# Mutations at the interface between an antibody Fv and ribosomal protein mL53

The target was the large ribosomal subunit protein mL53 from Dictyosteliales, or possibly one domain of it.

Target sequence: MSVNILATLQSLTFRFCTLGTNTKSLRSVIPLATNKRVVDNAPQCQVKYEFLQDPKEEPIIIVKYSDGQEQSIKTKNLHLDGIVDIIQSTKQAIRVEEIKKMHSPETTLQEILQPVTKKKDTGAKANKK

Starting Fv, with heavy chain (HC) and light chain (LC) each numbered sequentially: VH: DVQLKQSGPGLVQPSQSLSITCTVSGFSLSQYSVHWVRQSPGKGLEWLGVINPLDIKLYNAAFISRLTISKDNSKSQVFFKMNSLQANDTGIYYCGRGVLGFSIAYWGQGTSVTVSS VL: DIQMTQTTSSLSASLGDRVTISCRASQDVDFWLNWYQQKPDGTVKLLIYYTSYLASGVPSRFSGSGSGTDYSLTISNLEQEDIATYFCQQIYSLPFTFGGGTKLEIK

Nothing here was measured: every structure and every effect on binding is a prediction.

## The light-chain loops

The first step changed Y to S at position 50 of the LC, and the model judged the variant less likely to bind. In CDR2, this tyrosine had lain against S2 and V3 at the target's N terminus and formed a hydrogen bond to the backbone of N4. Serine only grazed S2 and V3. The pose shifted, LC F31 left target R37, and LC Y53 lost its hydrogen bond to the S2 backbone. A small hydroxyl side chain probably could not replace the broad surface of the ring, and the starting design remained the parent sequence.

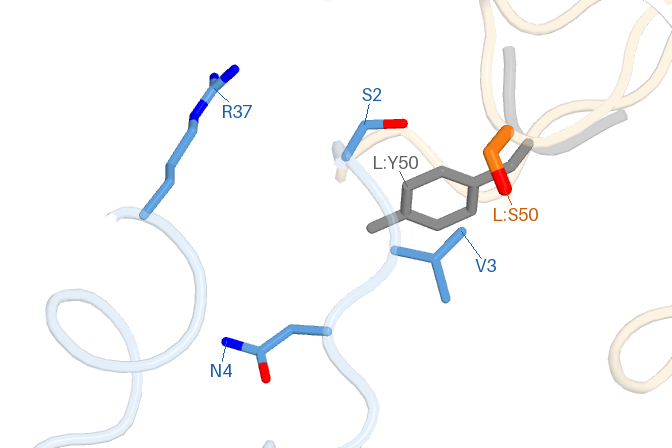
The mutation of Y to S at LC position 50 is shown near target S2, V3, N4 and R37, with the old side chain gray, the new one orange and target residues blue. These views use one predicted model apiece and draw its polar contacts as dashes; the text follows the consensus of the predictions, so the two can differ.

Step 2 combined W to Q at position 32 with S to I at position 93, both in the LC, and the result was predicted to be more likely to bind. The CDR1 tryptophan had rested on target V3, N4 and Q88, whereas glutamine made no persistent contact. Position 93, in CDR3, only brushed target Q92 and R95 with either side chain. As the pose moved, HC L100 lost contact with target L80, and LC Y50 lost its hydrogen bond to N4. These contacts did not explain the gain, and neither mutation was tested alone. The pair was carried forward in the new parent sequence.

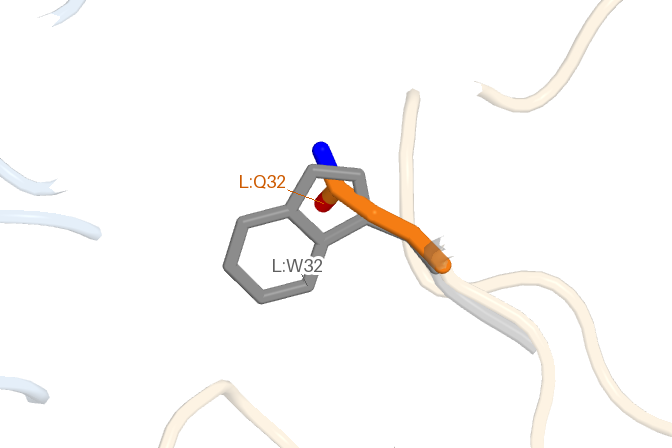
The mutation of W to Q at LC position 32 is shown with the old binder laid onto the new pose, with no target residue near enough to be drawn.

In step 3, L to N at position 94 of the LC left the modelled likelihood of binding about the same. Leucine had packed against target Q92, while asparagine reached that residue through a backbone hydrogen bond, and HC L58 lost its contact with target S89. Since any residue can offer a backbone contact, a hydrophobic side chain seemed dispensable here. The mutation was not kept.

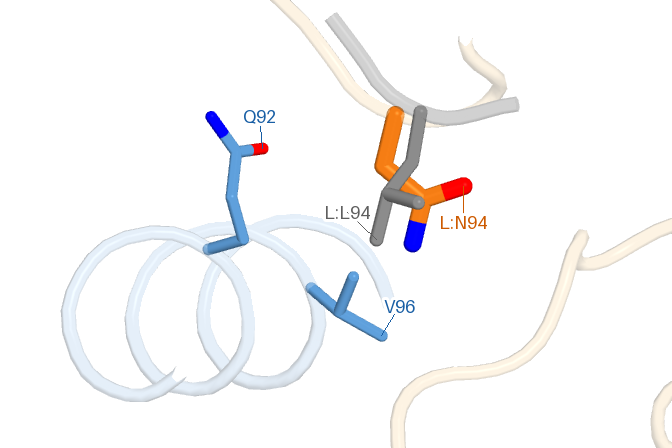
The mutation of L to N at LC position 94 is shown beside target Q92 and V96.

## Around target D81 and the N terminus

Step 4 replaced Y with G at position 32 of the HC, and by the model the variant was about as likely to bind as the parent sequence. The CDR1 tyrosine had hydrogen-bonded to target H79 and packed against H79 and D81, and glycine kept none of this. However, HC R97 formed a salt bridge with D81, and HC Q31 bonded to the H79 backbone. HC L100 exchanged target V84 for L80, while HC N52 left target I86. The new polar contacts may have compensated for the missing ring. Tyrosine stayed in the parent sequence.

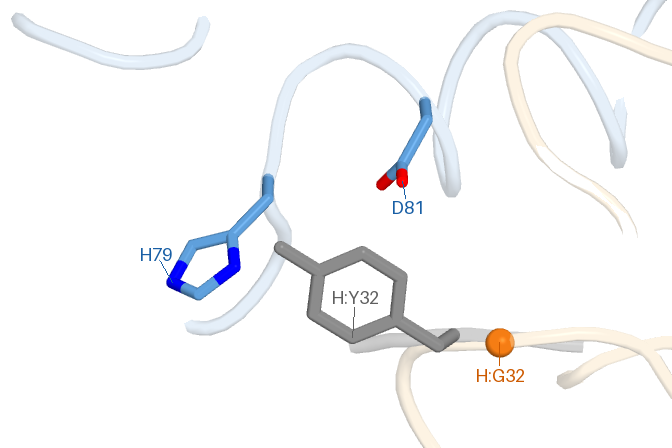
The mutation of Y to G at HC position 32 is shown with target H79 and D81.

Two LC mutations made up step 5, Y to N at position 53 and Y to L at position 92, and together they made binding more likely in the model. Y53 had packed on target M1 and S2 and bonded to the S2 backbone. The shorter asparagine bonded to the M1 backbone instead, a natural role for an amide beside an exposed stretch of main chain. Position 92 kept its backbone hydrogen bond to target Q92. Elsewhere, HC L100 regained target L80, and LC D30 gained a hydrogen bond to target N4. The benefit could not be assigned to either mutation, and both entered the parent sequence.

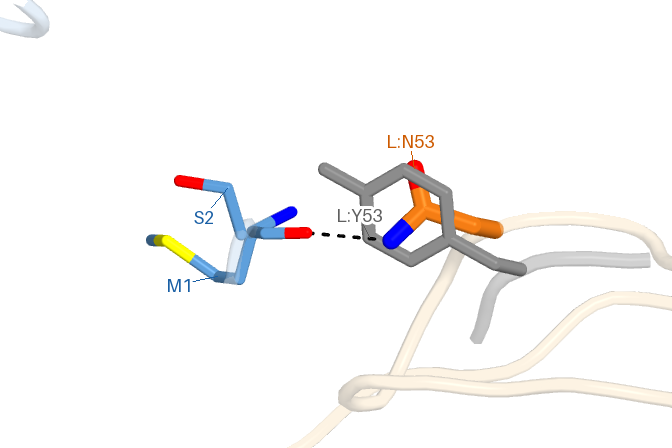
The mutation of Y to N at LC position 53 is shown next to target M1 and S2.

Step 6 paired L to Q at position 100 of the HC with F to Y at position 96 of the LC, giving a design the model found less likely to bind. Glutamine preserved the CDR3 backbone hydrogen bond to target D81 but gave up leucine's packing on L80. Tyrosine scarcely reached target Q92, on which phenylalanine had rested. HC F102 also lost target S89 and HC Q31 lost its packing on H79, although Q31 gained N77 and LC Y50 gained M1. Both mutations added polarity where a nonpolar side chain had packed, so either could have been responsible. Neither was retained.

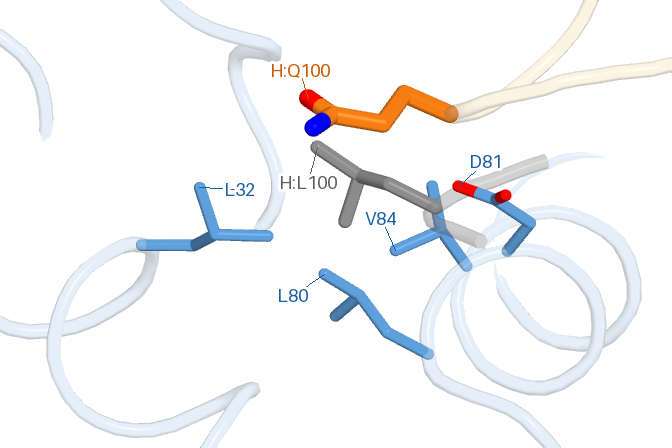
The mutation of L to Q at HC position 100 is shown among target L32, L80, D81 and V84.

With D to S at position 30 of the LC, in step 7, predicted binding became neither more nor less likely to any clear degree. Aspartate had made a hydrogen bond to target N4 and a salt bridge with R37. Serine lost the salt bridge but bonded to N4 through both side chain and backbone. LC Q32 and T51 picked up target N4 and M1, respectively, while HC G101 lost its backbone bond to target D85. The charge pair thus appeared replaceable, and the parent sequence was unchanged.

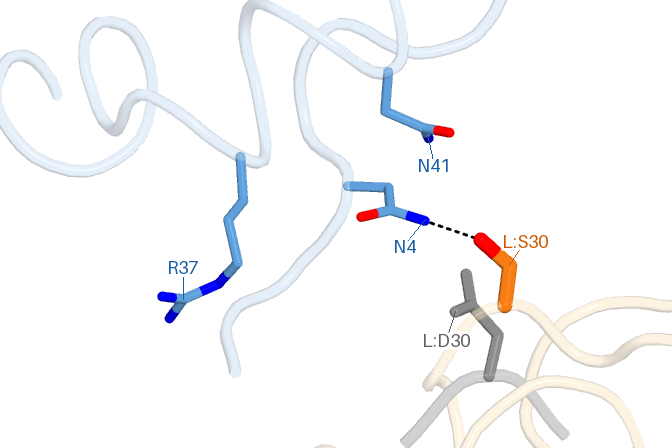
The mutation of D to S at LC position 30 is shown with target N4, R37 and N41.

## The target helix and the loop before it

Step 8 introduced S to D at position 33 and L to F at position 58, both in the HC, and the variant was far less likely to bind, by the model. No reliable pose emerged, so only the former contacts could guide interpretation. S33 had hydrogen-bonded to target D85, and an aspartate there would have set two negative charges side by side. L58, in CDR2, had lain along target S89, Q92 and A93, where a rigid ring may have been too large. The two possible causes could not be separated, and both mutations were discarded.

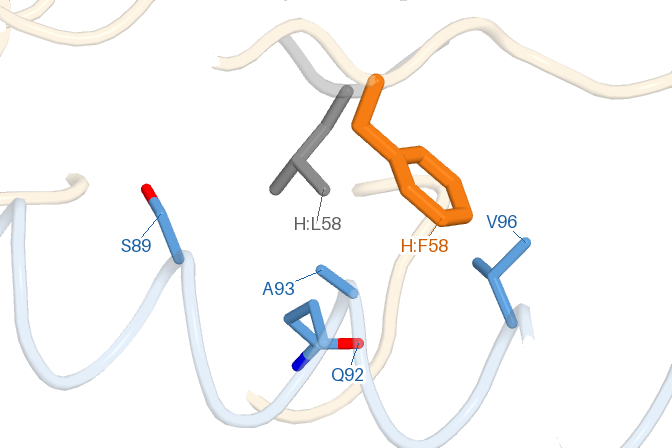
The mutation of L to F at HC position 58 is shown near target S89, Q92, A93 and V96, with the variant laid onto the earlier design's pose.

In step 9, the LC received L to F at position 94 and F to Y at position 96, which lowered the predicted likelihood of binding. F94 kept target Q92 and extended to V96, but Y96 again made only a glancing contact with Q92. HC F102 lost Q92 as well, and HC Q31 lost its main-chain bond to target G82. New packing of HC Q31 on target N77 and HC P53 on L78 evidently did not compensate. Tyrosine at position 96 had now appeared in two poorer variants, which cast suspicion on its hydroxyl without isolating it. The parent sequence stood.

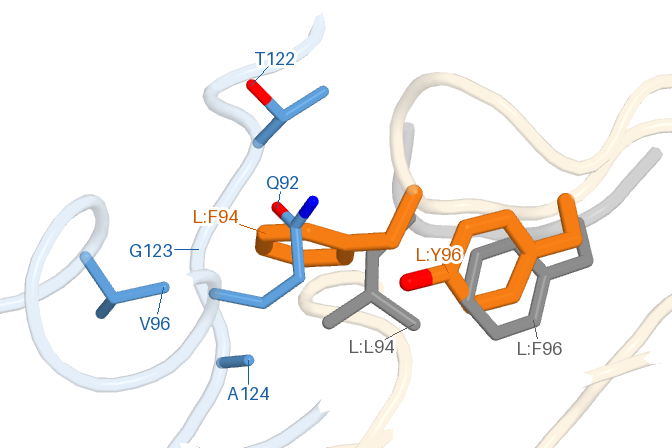
The mutations of L to F at LC position 94 and F to Y at LC position 96 are shown with target Q92, V96, T122, G123 and A124.

Step 10 altered HC CDR1, with S to I at position 30 and Q to T at position 31, and the model rated binding less likely. Position 30 stayed at the margin of the target loop. Q31 had bonded to the backbones of target N77 and H79 and, through its own main chain, to G82. Threonine kept the N77 bond and the packing on L78 and H79, but not the bonds to H79 and G82. Glutamine's longer reach probably suited this loop better, although the isoleucine may also have contributed. The pair was dropped.

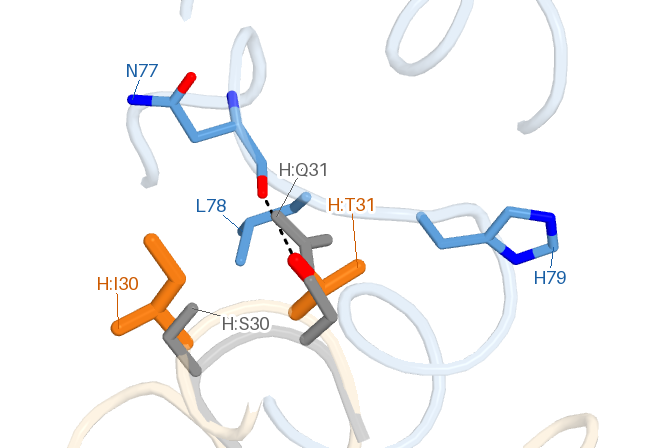
The mutations of S to I at HC position 30 and Q to T at HC position 31 are shown beside target N77, L78 and H79.

The single mutation of step 11, N to F at position 52 of the HC, made the design far less likely to bind in the model. This CDR2 asparagine had only skimmed target D85, I86 and S89, yet the variant had no dependable pose. Light contact need not mean spare room, and the position probably faced the helix too closely to accept a ring. Asparagine was kept.

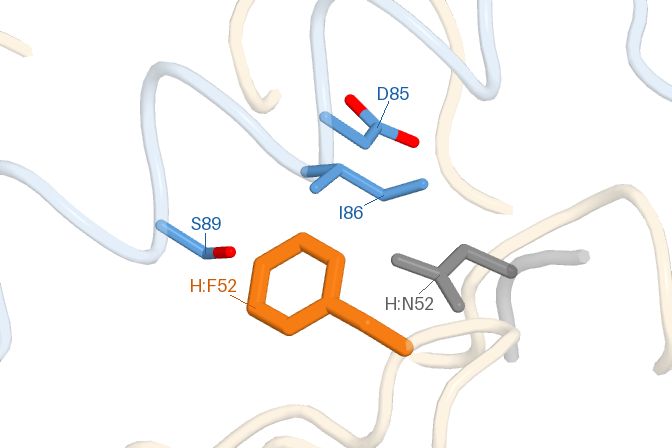
The mutation of N to F at HC position 52 is shown with target D85, I86 and S89.

Step 12 combined N to S at position 52 with L to F at position 100, both in the HC, and the computed likelihood of binding hardly moved. Serine formed a hydrogen bond to target S89, consistent with a site suited to small polar residues, and HC I56 settled against I86 and S89. F100 retained L80 and the backbone bond to D81 while also reaching target V3 and L32. This hydrophobic patch apparently had room for a ring, but the added contacts brought no net gain, and the parent sequence was retained.

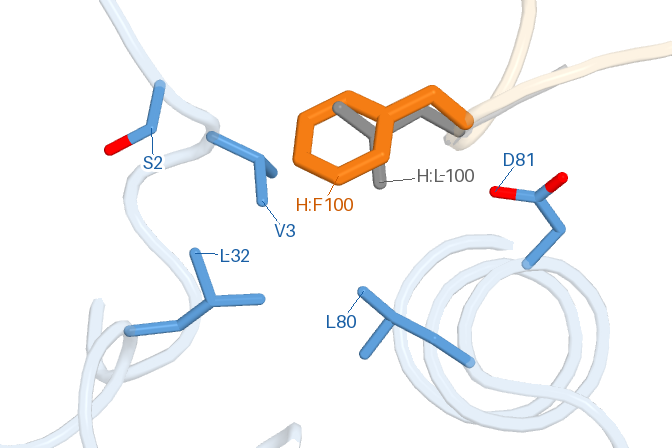
The mutation of L to F at HC position 100 is shown among target S2, V3, L32, L80 and D81, with the old binder laid onto the new pose.

## HC CDR3 and LC CDR2

In step 13, V to K at position 99 of the HC yielded a design that was more likely to bind, by the model. Valine had made only slight contact with target D81. Lysine lay loosely near both D81 and D85 without forming a salt bridge, and HC L100 gained packing on D81. Charges attract at a distance, so a positive side chain may have complemented this acidic stretch even without a fixed partner. The variant became the parent sequence.

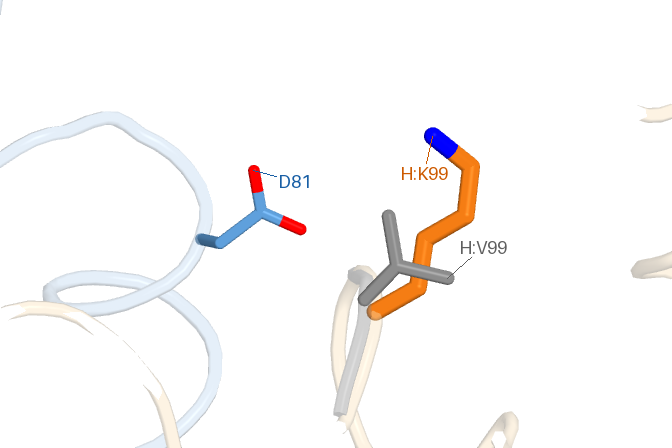
The mutation of V to K at HC position 99 is shown near target D81.

Step 14 changed G to D at position 101 of the HC, after which the model considered binding less likely. Glycine had made a backbone hydrogen bond to target D85. Aspartate instead bonded to and packed on Q88, and the pose shifted. HC Y32, S33 and N52 gained packing on target H79, D85 and I86, respectively, but HC L100 lost its packing on D81 and HC Q31 its bond to the H79 backbone. Added bulk or negative charge near D85 may have displaced the loop, and the mutation was rejected.

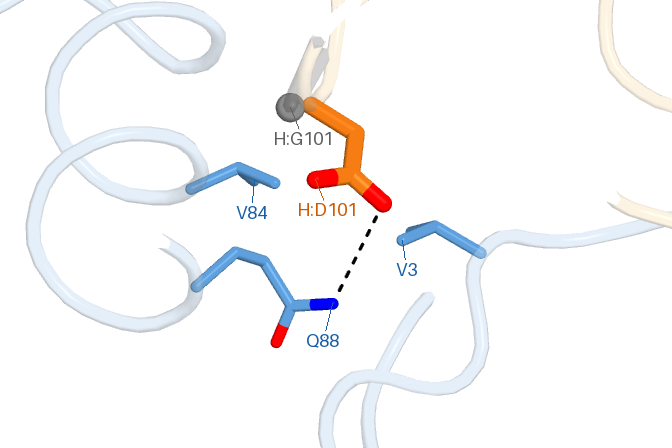
The mutation of G to D at HC position 101 is shown with target V3, V84 and Q88, with the old binder laid onto the new pose.

Step 15 substituted Y with A at position 50 of the LC, leaving the variant far less likely to bind according to the model. Tyrosine had spanned target M1, S2 and V3, whereas alanine touched only S2, and LC F31 also lost M1. As with serine earlier, a small side chain seemed unable to support the target's N terminus. The parent sequence kept its tyrosine.

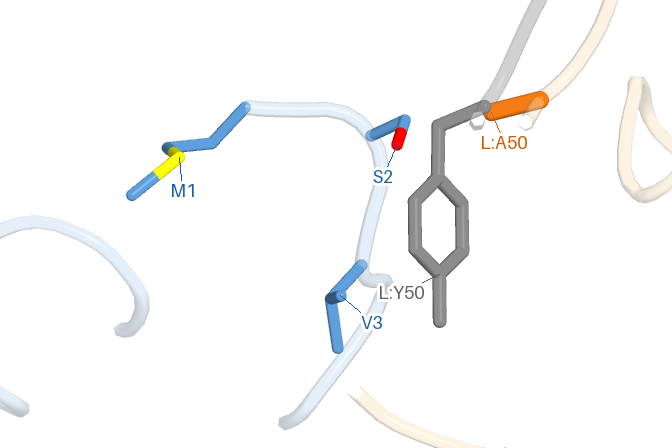
The mutation of Y to A at LC position 50 is shown beside target M1, S2 and V3.

Step 16 joined F to K at position 102 of the HC with Y to V at position 50 of the LC, and predicted binding was far less likely. F102 had covered target Q88, S89 and Q92, while lysine merely grazed Q88 and Q92. Valine retained only M1. HC G101 lost its bond to target D85, LC F96 left Q92, and HC Q31 moved its bond from the backbone of H79 to the side chain. HC S33 gained a backbone bond to D85, and HC N52 gained S89. Because shrinking Y50 had been costly on its own, the lysine's share remained uncertain. Neither mutation was adopted.

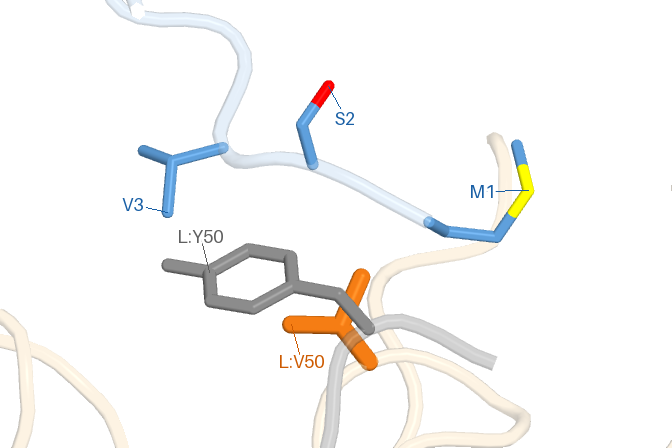
The mutation of Y to V at LC position 50 is shown with target M1, S2 and V3.

## The resulting interface

The best design overall came from step 13. It carried Q32, N53, L92 and I93 in the LC and K99 in the HC. By the model it was far more likely to bind than the starting Fv, and its interface was predicted with confidence.

Final sequence: VH: DVQLKQSGPGLVQPSQSLSITCTVSGFSLSQYSVHWVRQSPGKGLEWLGVINPLDIKLYNAAFISRLTISKDNSKSQVFFKMNSLQANDTGIYYCGRGKLGFSIAYWGQGTSVTVSS VL: DIQMTQTTSSLSASLGDRVTISCRASQDVDFQLNWYQQKPDGTVKLLIYYTSNLASGVPSRFSGSGSGTDYSLTISNLEQEDIATYFCQQILILPFTFGGGTKLEIK

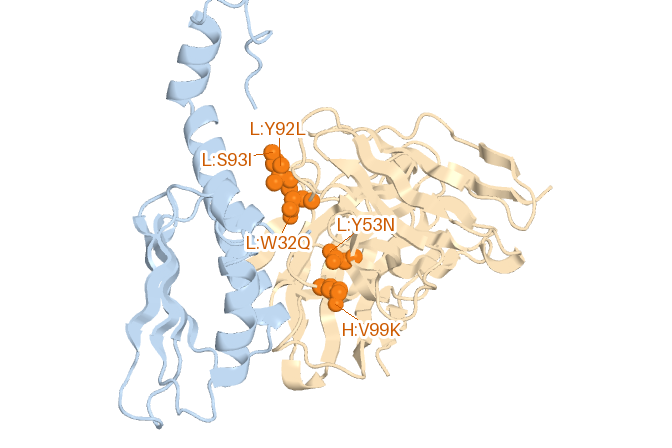
The whole final complex is shown with the target pale blue, the binder pale orange and the side chains that differ from the start as orange spheres.

The predictions favored a binder that held both the target's N terminus and its helix from L80 to A93. At the N terminus, they favored a large aromatic residue at LC position 50 across target M1 to V3, with polar LC Q32 and N53 bonding to the target backbone. Along the acidic part of the helix, they favored lysine at HC 99, glycine at HC 101 and serine at HC 33, with leucine or phenylalanine at HC 100 against target L80. HC Q31 held the preceding loop, while HC L58, HC F102 and LC F96 packed around target Q92. Support for most of these choices came from paired mutations and was therefore less direct than for LC 50, HC 99 and HC 101.

HC 32, LC 30 and LC 94 each tolerated the one substitution tested alone. The predictions argued most clearly against a small residue at LC 50, a bulky ring at HC 52 and aspartate at HC 101. More tentatively, they disfavored negative charge at HC 33, facing target D85, and added polarity at HC 100, HC 102 or LC 96.